Designing a minibinder for an Arthrobacter DUF1918 protein

The target is a DUF1918 domain-containing protein from Arthrobacter, and the sequence used here may be just one domain of it.

Target sequence: MTSQQSALTDFSALERGQQITLRHHTGNQFSGVLEDRADDASVVWIRLDDGAGRRLFHHEDGYVVGG

The site is a patch of strands and adjoining loops, which a 94-residue minibinder meets with its second and third helices.

Starting binder sequence: MRLREIAEELRELARRIRAEGFSPQARAELVRIFKKVERVSPTLADEGYRIFRIVEELARARRRGESEQAQRKLIDKIIKGLEVLIRRIERELA

Structure prediction before any mutation:
Amino acid sequence: MTSQQSALTDFSALERGQQITLRHHTGNQFSGVLEDRADDASVVWIRLDDGAGRRLFHHEDGYVVGG
Amino acid sequence: MRLREIAEELRELARRIRAEGFSPQARAELVRIFKKVERVSPTLADEGYRIFRIVEELARARRRGESEQAQRKLIDKIIKGLEVLIRRIERELA
Repeated sequence: MTSQQSALTDFSALERGQQITLRHHTGNQFSGVLEDRADDASVVWIRLDDGAGRRLFHHEDGYVVGG
Repeated sequence: MRLREIAEELRELARRIRAEGFSPQARAELVRIFKKVERVSPTLADEGYRIFRIVEELARARRRGESEQAQRKLIDKIIKGLEVLIRRIERELA
């Protein structure tokens, strides 16, 4: 167990139907509803707002769950 | 992003999975390619999602210690799904 903060995004607490925002350190931001999550929480599928479709996010991609 | 390039990446991935099985490296490649696929169209995004659900089934089968034959069956379904996806992409190129 490391005491250092991981760069991995923690998707494990997110629930299907939850409105979430993902912010990348480069400034990119995406908001939508969580539709599904892999069992190991490594990947989520978000239905993006404004009809922008379903999008896959990986926990190594550098996003932070925000609100 | 170019549909022809995506189709070629998917074809190469399917070939490697057929030859070597489904590995963590194959999973990483699948994620990378599907990020490109989902930006093309909602229909292709849905197909990619369906394939990834089979990837999740395989992961569960491996955790349960299911037989090699049961796991191979799931790997074959992944390959078949990739082939269907490739054909749909190629149809849009025509």

The target's strands present hydrophobic Val43, Trp45 and Leu56 among Glu35, Asp36, Arg54, Arg55 and His58. Its loops add Ala38, Ser42 and the acidic Asp39, Asp40, Glu60 and Asp61.

Every structure and every verdict on binding here comes from computation, not measurement. Mutations are always in the binder, and each variant is built on and compared with the current lead, initially the starting design.

1. Asp46→Glu and Tyr49→Arg both lie in helix 3, where Asp46 forms a salt bridge with target Arg54, and Tyr49 rests against target Asp36, Trp45 and Arg54, hydrogen-bonding to Asp36. There is reason to expect that the pair weakens binding. Glu46 keeps the bridge but approaches acidic target Glu35, while Arg49 pairs with target Glu35 and Asp36 but sits near positive Arg54. Binder Glu38 rearranges its contacts, and binder Arg63 loses its bridge to target Asp39. Repulsion and these shifts may outweigh the new attractions.

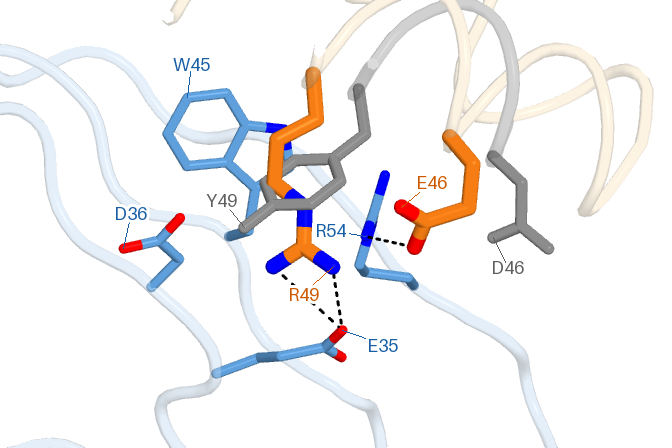
Tyr49→Arg and Asp46→Glu, with old side chains in gray, new ones in orange, and target Glu35, Asp36, Trp45 and Arg54 in blue. Only one of the repeated predictions is pictured each time, with dashes for its possible hydrogen bonds; the discussion ignores those that don't recur across predictions.

2. Tyr49→Val changes only the ring lying against target Asp36, Trp45 and Arg54. Here, predicted binding gets far worse. No reliable bound arrangement emerges, but valine is probably too short to cover this surface, and its side chain cannot hydrogen-bond.

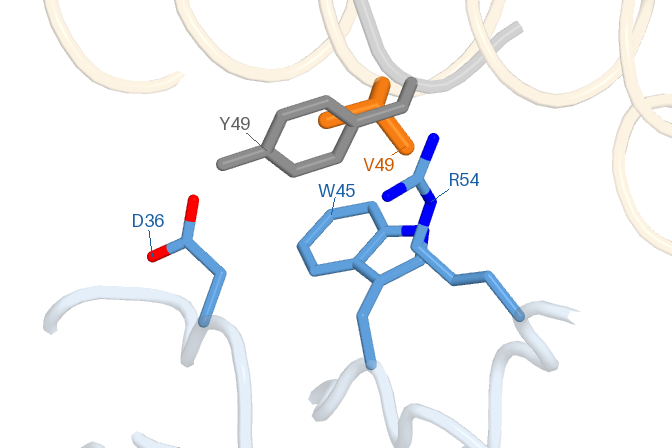
Tyr49→Val beside target Asp36, Trp45 and Arg54.

3. Arg27→Tyr in helix 2 joins Ala45→Asp and Tyr49→Phe in helix 3. Arg27 pairs with target Asp40 and hydrogen-bonds to Ser42, Ala45 grazes target Arg54, and Tyr49 bonds to target Asp36. The variant is predicted to associate less readily than the current lead. Its placement is uncertain, and although lost polar contacts are a plausible cause, the mutations cannot be judged separately.

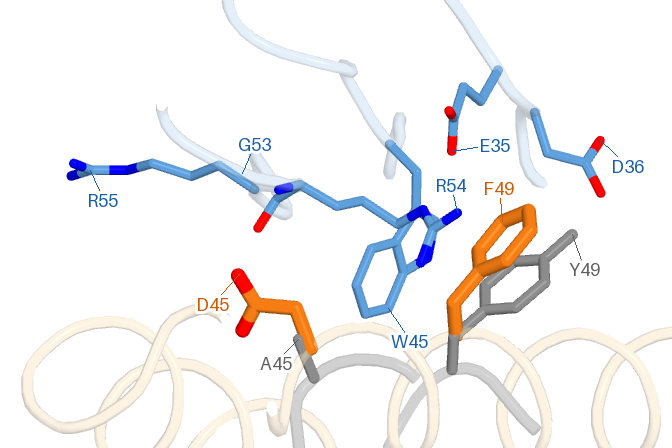
Tyr49→Phe and Ala45→Asp near target Asp36, Trp45, Arg54 and Arg55.

4. Asp46→Asn puts an amide in place of the acid paired with target Arg54. Under this mutation, the modelled interface becomes much weaker. The binder has no dependable position on the target. Since asparagine is about the size of aspartate, the charge is probably what matters.

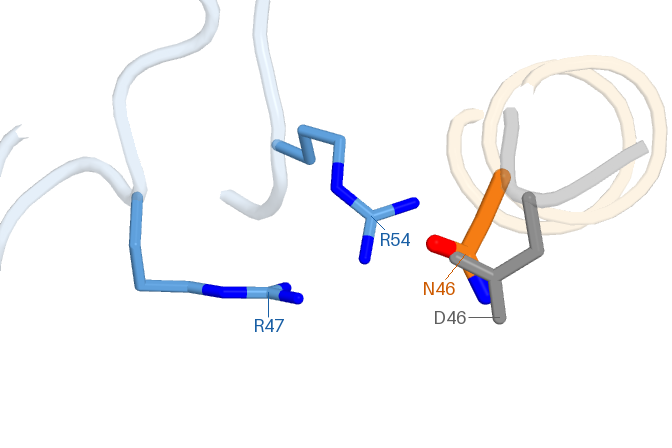
Asp46→Asn, laid onto the earlier design's pose, with target Arg47 and Arg54.

5. Lys35→Arg, Asp46→Glu and Arg60→Tyr alter the partners of target Asp61, Arg54 and Asp39, respectively. Lys35, in helix 2, also leans on target Leu56. Once these mutations are made, the binder is expected to grip far more loosely than the current lead. The new contacts cannot be trusted, so the cause is unresolved, though tyrosine cannot replace Arg60's charge.

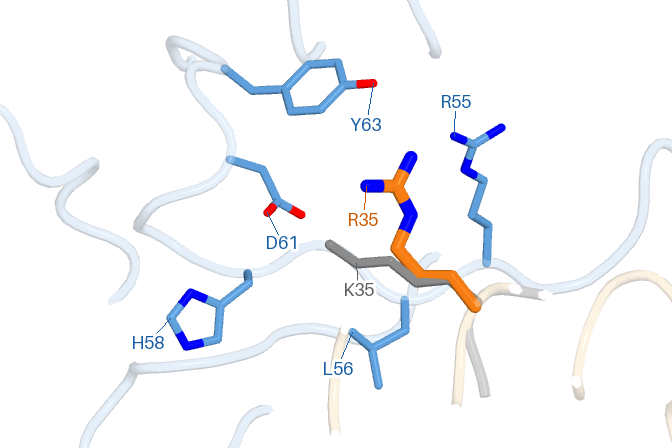
Lys35→Arg among target Arg55, Leu56, His58, Asp61 and Tyr63.

6. Arg27→His changes the residue that reaches target Asp40 and Ser42. We have reason to expect much weaker binding. No convincing complex is found. Histidine is shorter and mostly neutral, so it probably cannot engage this acidic loop as arginine does.

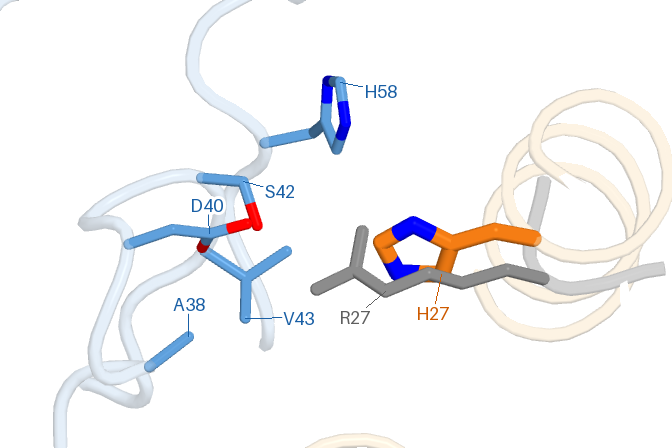
Arg27→His with target Ala38, Asp40, Ser42, Val43 and His58.

7. Arg63→His replaces a helix 3 residue that forms a salt bridge with target Asp39. In this case, computed binding gets worse. His63 makes no lasting contact with the target, suggesting that the bridge is useful even though binder Arg60 pairs with the same aspartate.

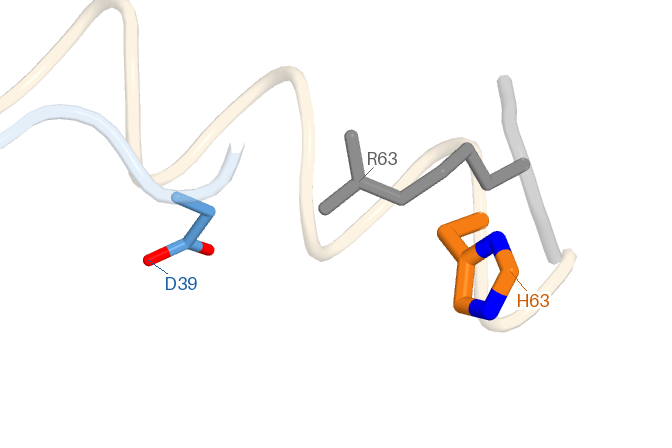
Arg63→His and target Asp39.

8. Tyr49→His and Arg63→Ile change the ring against target Asp36, Trp45 and Arg54 and a partner of target Asp39. The variant is modelled as associating less readily than the current lead. His49 keeps those neighbours and hydrogen-bonds to target Asp36 and Arg54, whereas Ile63 finds no stable partner. Given variant 7, the missing bridge could explain the decline, leaving histidine's own effect unknown.

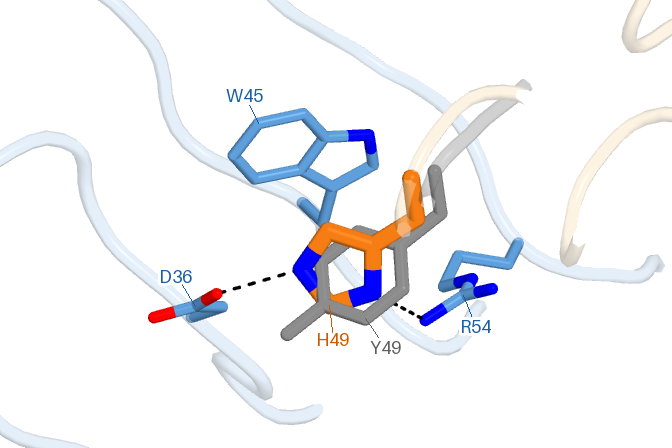
Tyr49→His beside target Asp36, Trp45 and Arg54.

9. Phe52→Tyr and Arg60→Lys are in helix 3, where Phe52 lies against target Trp45 and Arg60 pairs with target Asp39. With these mutations, the predicted interface becomes far weaker. Its geometry is unresolved. A hydroxyl may be costly in a hydrophobic patch, or lysine may pair less well than arginine, and this variant cannot tell us which.

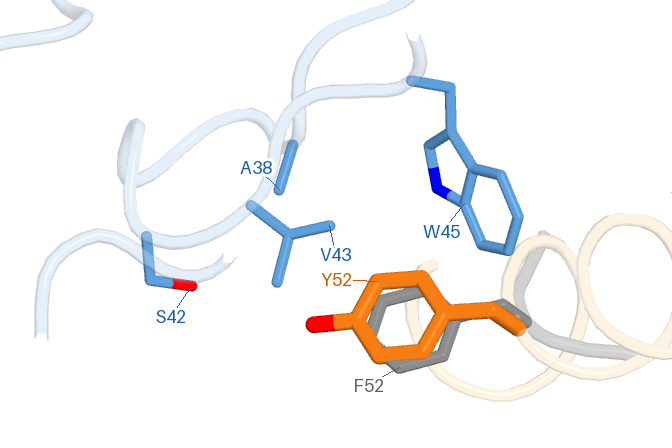
Phe52→Tyr with target Ala38, Ser42, Val43 and Trp45.

10. Phe52→Leu exchanges the ring against target Trp45 for a branched aliphatic side chain. The binder is then expected to hold on much more loosely than the current lead. It cannot be placed with confidence, but the result suggests that hydrophobicity alone is insufficient and that the tryptophan favors a broad, flat partner.

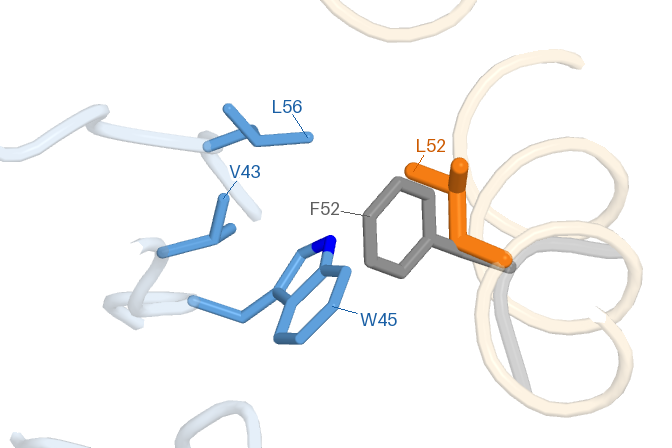
Phe52→Leu, laid onto the earlier design's pose, with target Val43, Trp45 and Leu56.

11. Phe52→His offers target Trp45 a smaller, polar ring in place of the phenyl. The expectation is weaker binding, though the loss is smaller than with leucine. The bound arrangement is again uncertain. A flat ring may preserve some of the fit, while its polarity suits the patch poorly.

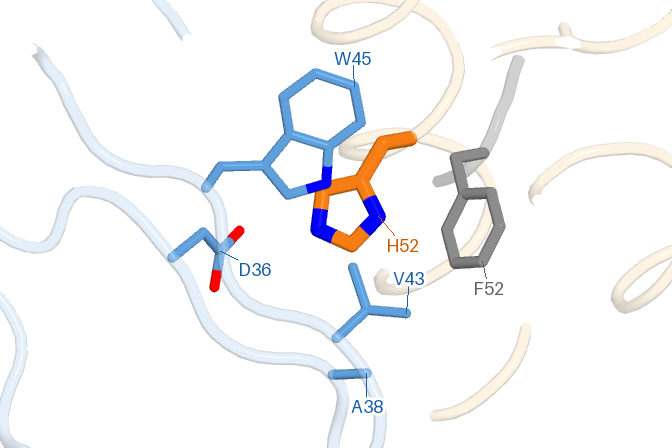
Phe52→His near target Asp36, Ala38, Val43 and Trp45.

12. Glu38→Gln neutralizes a helix 2 residue that lies along target Arg55 and Leu56 and hydrogen-bonds to the Leu56 backbone. Here, predicted binding gets better, and the variant becomes the current lead. Gln38 keeps those contacts, and binder Phe52 now also touches target Val43. An amide is probably cheaper than a charged carboxylate to remove from water and set against a backbone.

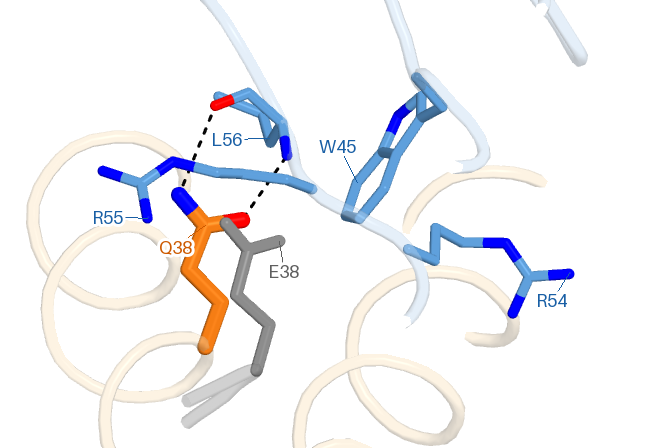
Glu38→Gln with target Trp45, Arg54, Arg55 and Leu56.

13. Val31→Ile and Gly48→Ala each add a carbon. Val31 in helix 2 touches target Val43 and His58, while Gly48 in helix 3 only brushes target Trp45. The variant is predicted to associate more readily than the current lead, so both mutations carry forward with Gln38. The contact partners are unchanged. Isoleucine may fill the space better and alanine may steady the helix, but neither is tested alone.

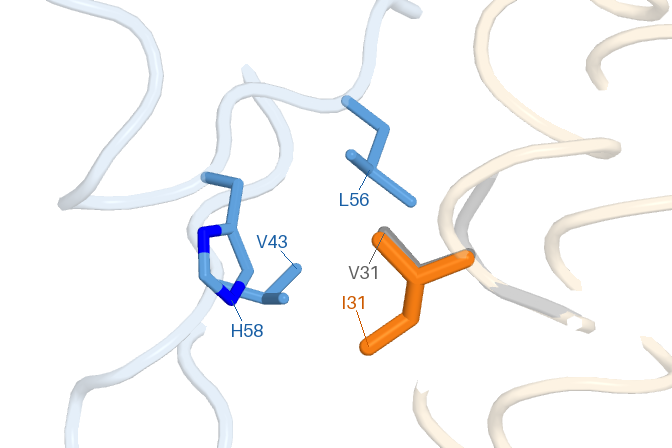
Val31→Ile beside target Val43, Leu56 and His58.

14. Arg39→Glu in helix 2 comes with Thr43→Ser and Glu56→Met in helix 3. Arg39 sits near positive target Arg55, and Thr43 has no persistent contact. Glu56 touches target Ala38 and hydrogen-bonds to the backbone of target Asp39, close to its negative charge. Under these mutations, the modelled interface is about as strong as before, and the current lead stays. Glu39 gains a salt bridge to target Arg55, and Ser43 remains unengaged. Met56 still touches target Ala38 but sheds both the hydrogen bond and the repulsion, while binder Phe52 loses contact with that alanine. Gains and losses may cancel.

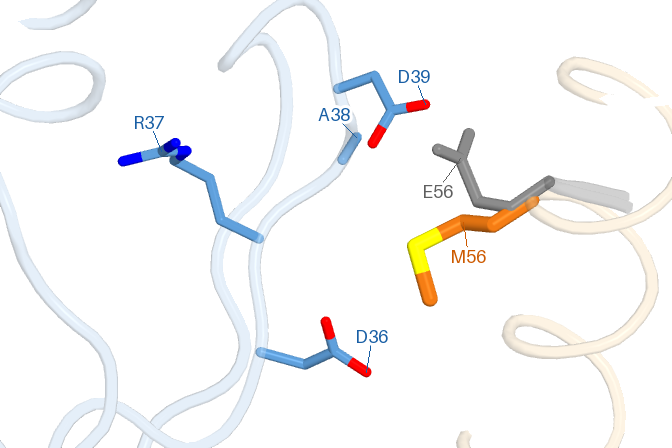
Glu56→Met with target Asp36, Arg37, Ala38 and Asp39.

15. Lys35→Asn, Asp46→Trp and Tyr49→Thr replace the partners of target Asp61 and Arg54 and the ring against target Asp36 and Trp45. Once they are made, the predicted grip is far looser than the current lead's. No credible pose results. This fits variants 2 and 4, in which removing either the ring at 49 or the charge at 46 is costly.

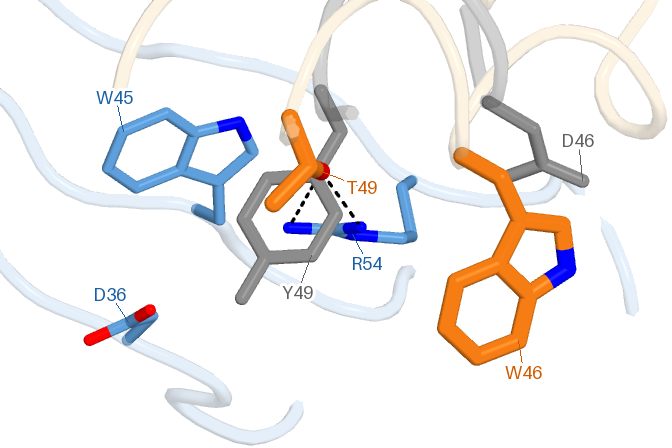
Tyr49→Thr and Asp46→Trp near target Asp36, Trp45 and Arg54.

16. Lys35→Leu accompanies Glu56→Met. Lys35 contacts target Leu56 and Asp61, and Glu56 contacts target Ala38 and Asp39. There are grounds to expect weaker binding. Leu35 gives up the salt bridge and lies against target Leu56 and His58, while binder Ile31 loses touch with that histidine. Met56 shifts to target Asp36, and binder Tyr49 picks up target Glu35. Losing polar anchors on both helices may cost more than the new packing returns.

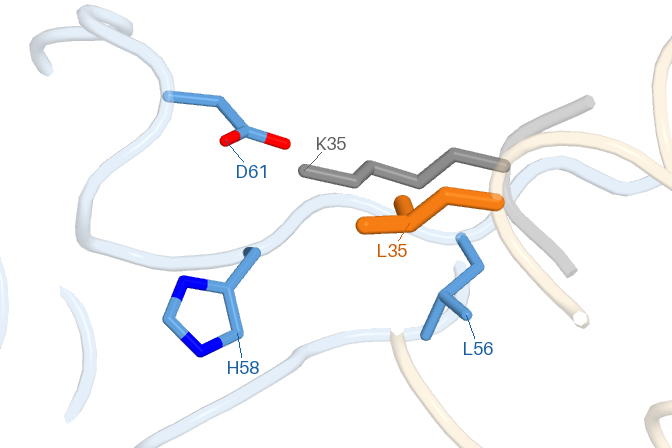
Lys35→Leu beside target Leu56, His58 and Asp61.

17. Tyr49→Phe, Arg60→Trp and Arg63→Glu change the hydrogen-bond partner of target Asp36 and both arginines paired with target Asp39. With this combination, computed binding gets far worse. Phe49 still packs but lacks the hydrogen bond, Trp60 has no consistent contact, and Glu63 brings a negative charge near target Asp39. Turning attraction into repulsion there is a likely contributor.

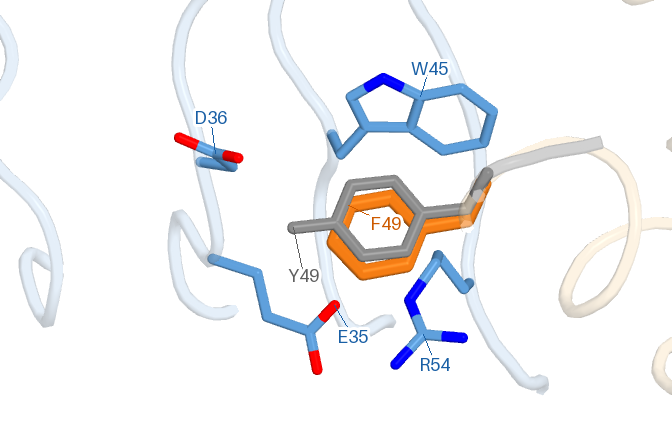
Tyr49→Phe with target Glu35, Asp36, Trp45 and Arg54.

18. Lys35→Leu and Arg39→Glu are combined with Leu82→Ile. Lys35 contacts target Leu56 and Asp61, Arg39 lies near target Arg55, and Leu82 in helix 4 has no regular target contact. The variant is expected to associate more readily than the current lead, and replaces it. Leu35 meets target Leu56 and His58, with the same shifts at binder Ile31 and Tyr49 as in variant 16, and Glu39 bridges to target Arg55. Both mutations appear earlier only alongside Glu56→Met, so keeping Glu56 may let their benefit show. Ile82 stays off the interface, and contacts cannot explain any part it plays.

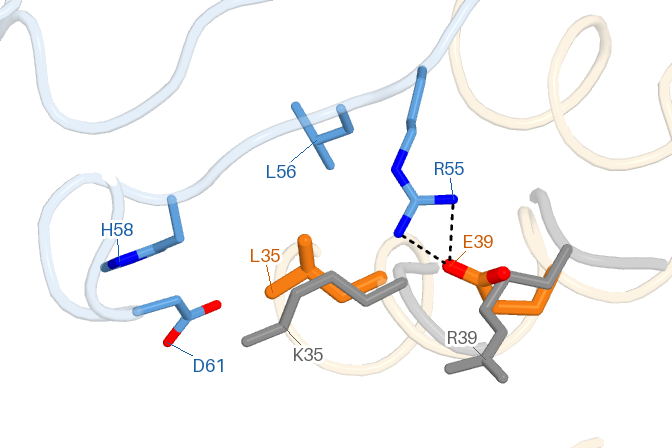
Lys35→Leu and Arg39→Glu with target Arg55, Leu56, His58 and Asp61.

Variant 18 is the best design overall, carrying Val31→Ile, Lys35→Leu, Glu38→Gln, Arg39→Glu, Gly48→Ala and Leu82→Ile. It is predicted to bind far better than the starting design, and its interface is modelled with confidence.

Final binder sequence: MRLREIAEELRELARRIRAEGFSPQARAELIRIFLKVQEVSPTLADEAYRIFRIVEELARARRRGESEQAQRKLIDKIIKGIEVLIRRIERELA

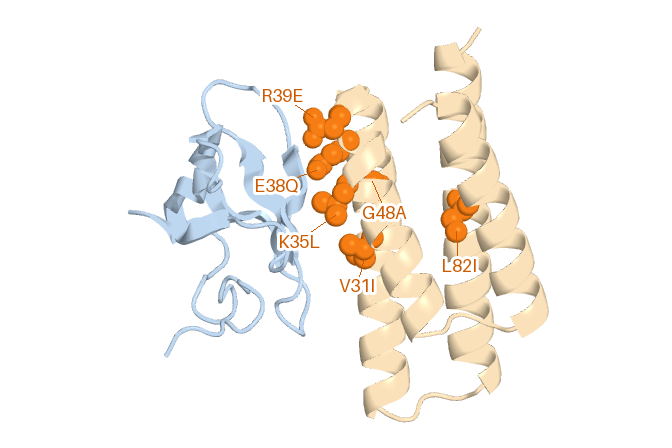
The whole final complex, with the target in pale blue, the binder in pale orange, and side chains that differ from the start as orange spheres.

What does this target want from a binder? On helix 3, the predictions favor aromatic rings against target Trp45: Tyr49, which also hydrogen-bonds to target Asp36, and nonpolar Phe52. Around these they favor complementary charges, with binder Asp46 facing target Arg54, binder Arg27 facing target Asp40, and binder Arg60 and Arg63 facing target Asp39. Arg60, like the backbone-bonding Glu56, is supported only by combined mutations.

On helix 2, the predictions favor neutral Gln38 against the backbone of target Leu56. In combination with other changes, they also favor aliphatic Ile31 and Leu35 over target Val43, Leu56 and His58, and acidic Glu39 opposite target Arg55. Binder Arg32, never mutated, pairs with target Glu60 and Asp61 in the final model. The predictions argue against giving up the ring at binder position 49 or 52, making the ring at 52 polar, neutralizing Asp46, or replacing the arginines that reach target Asp39 and Asp40.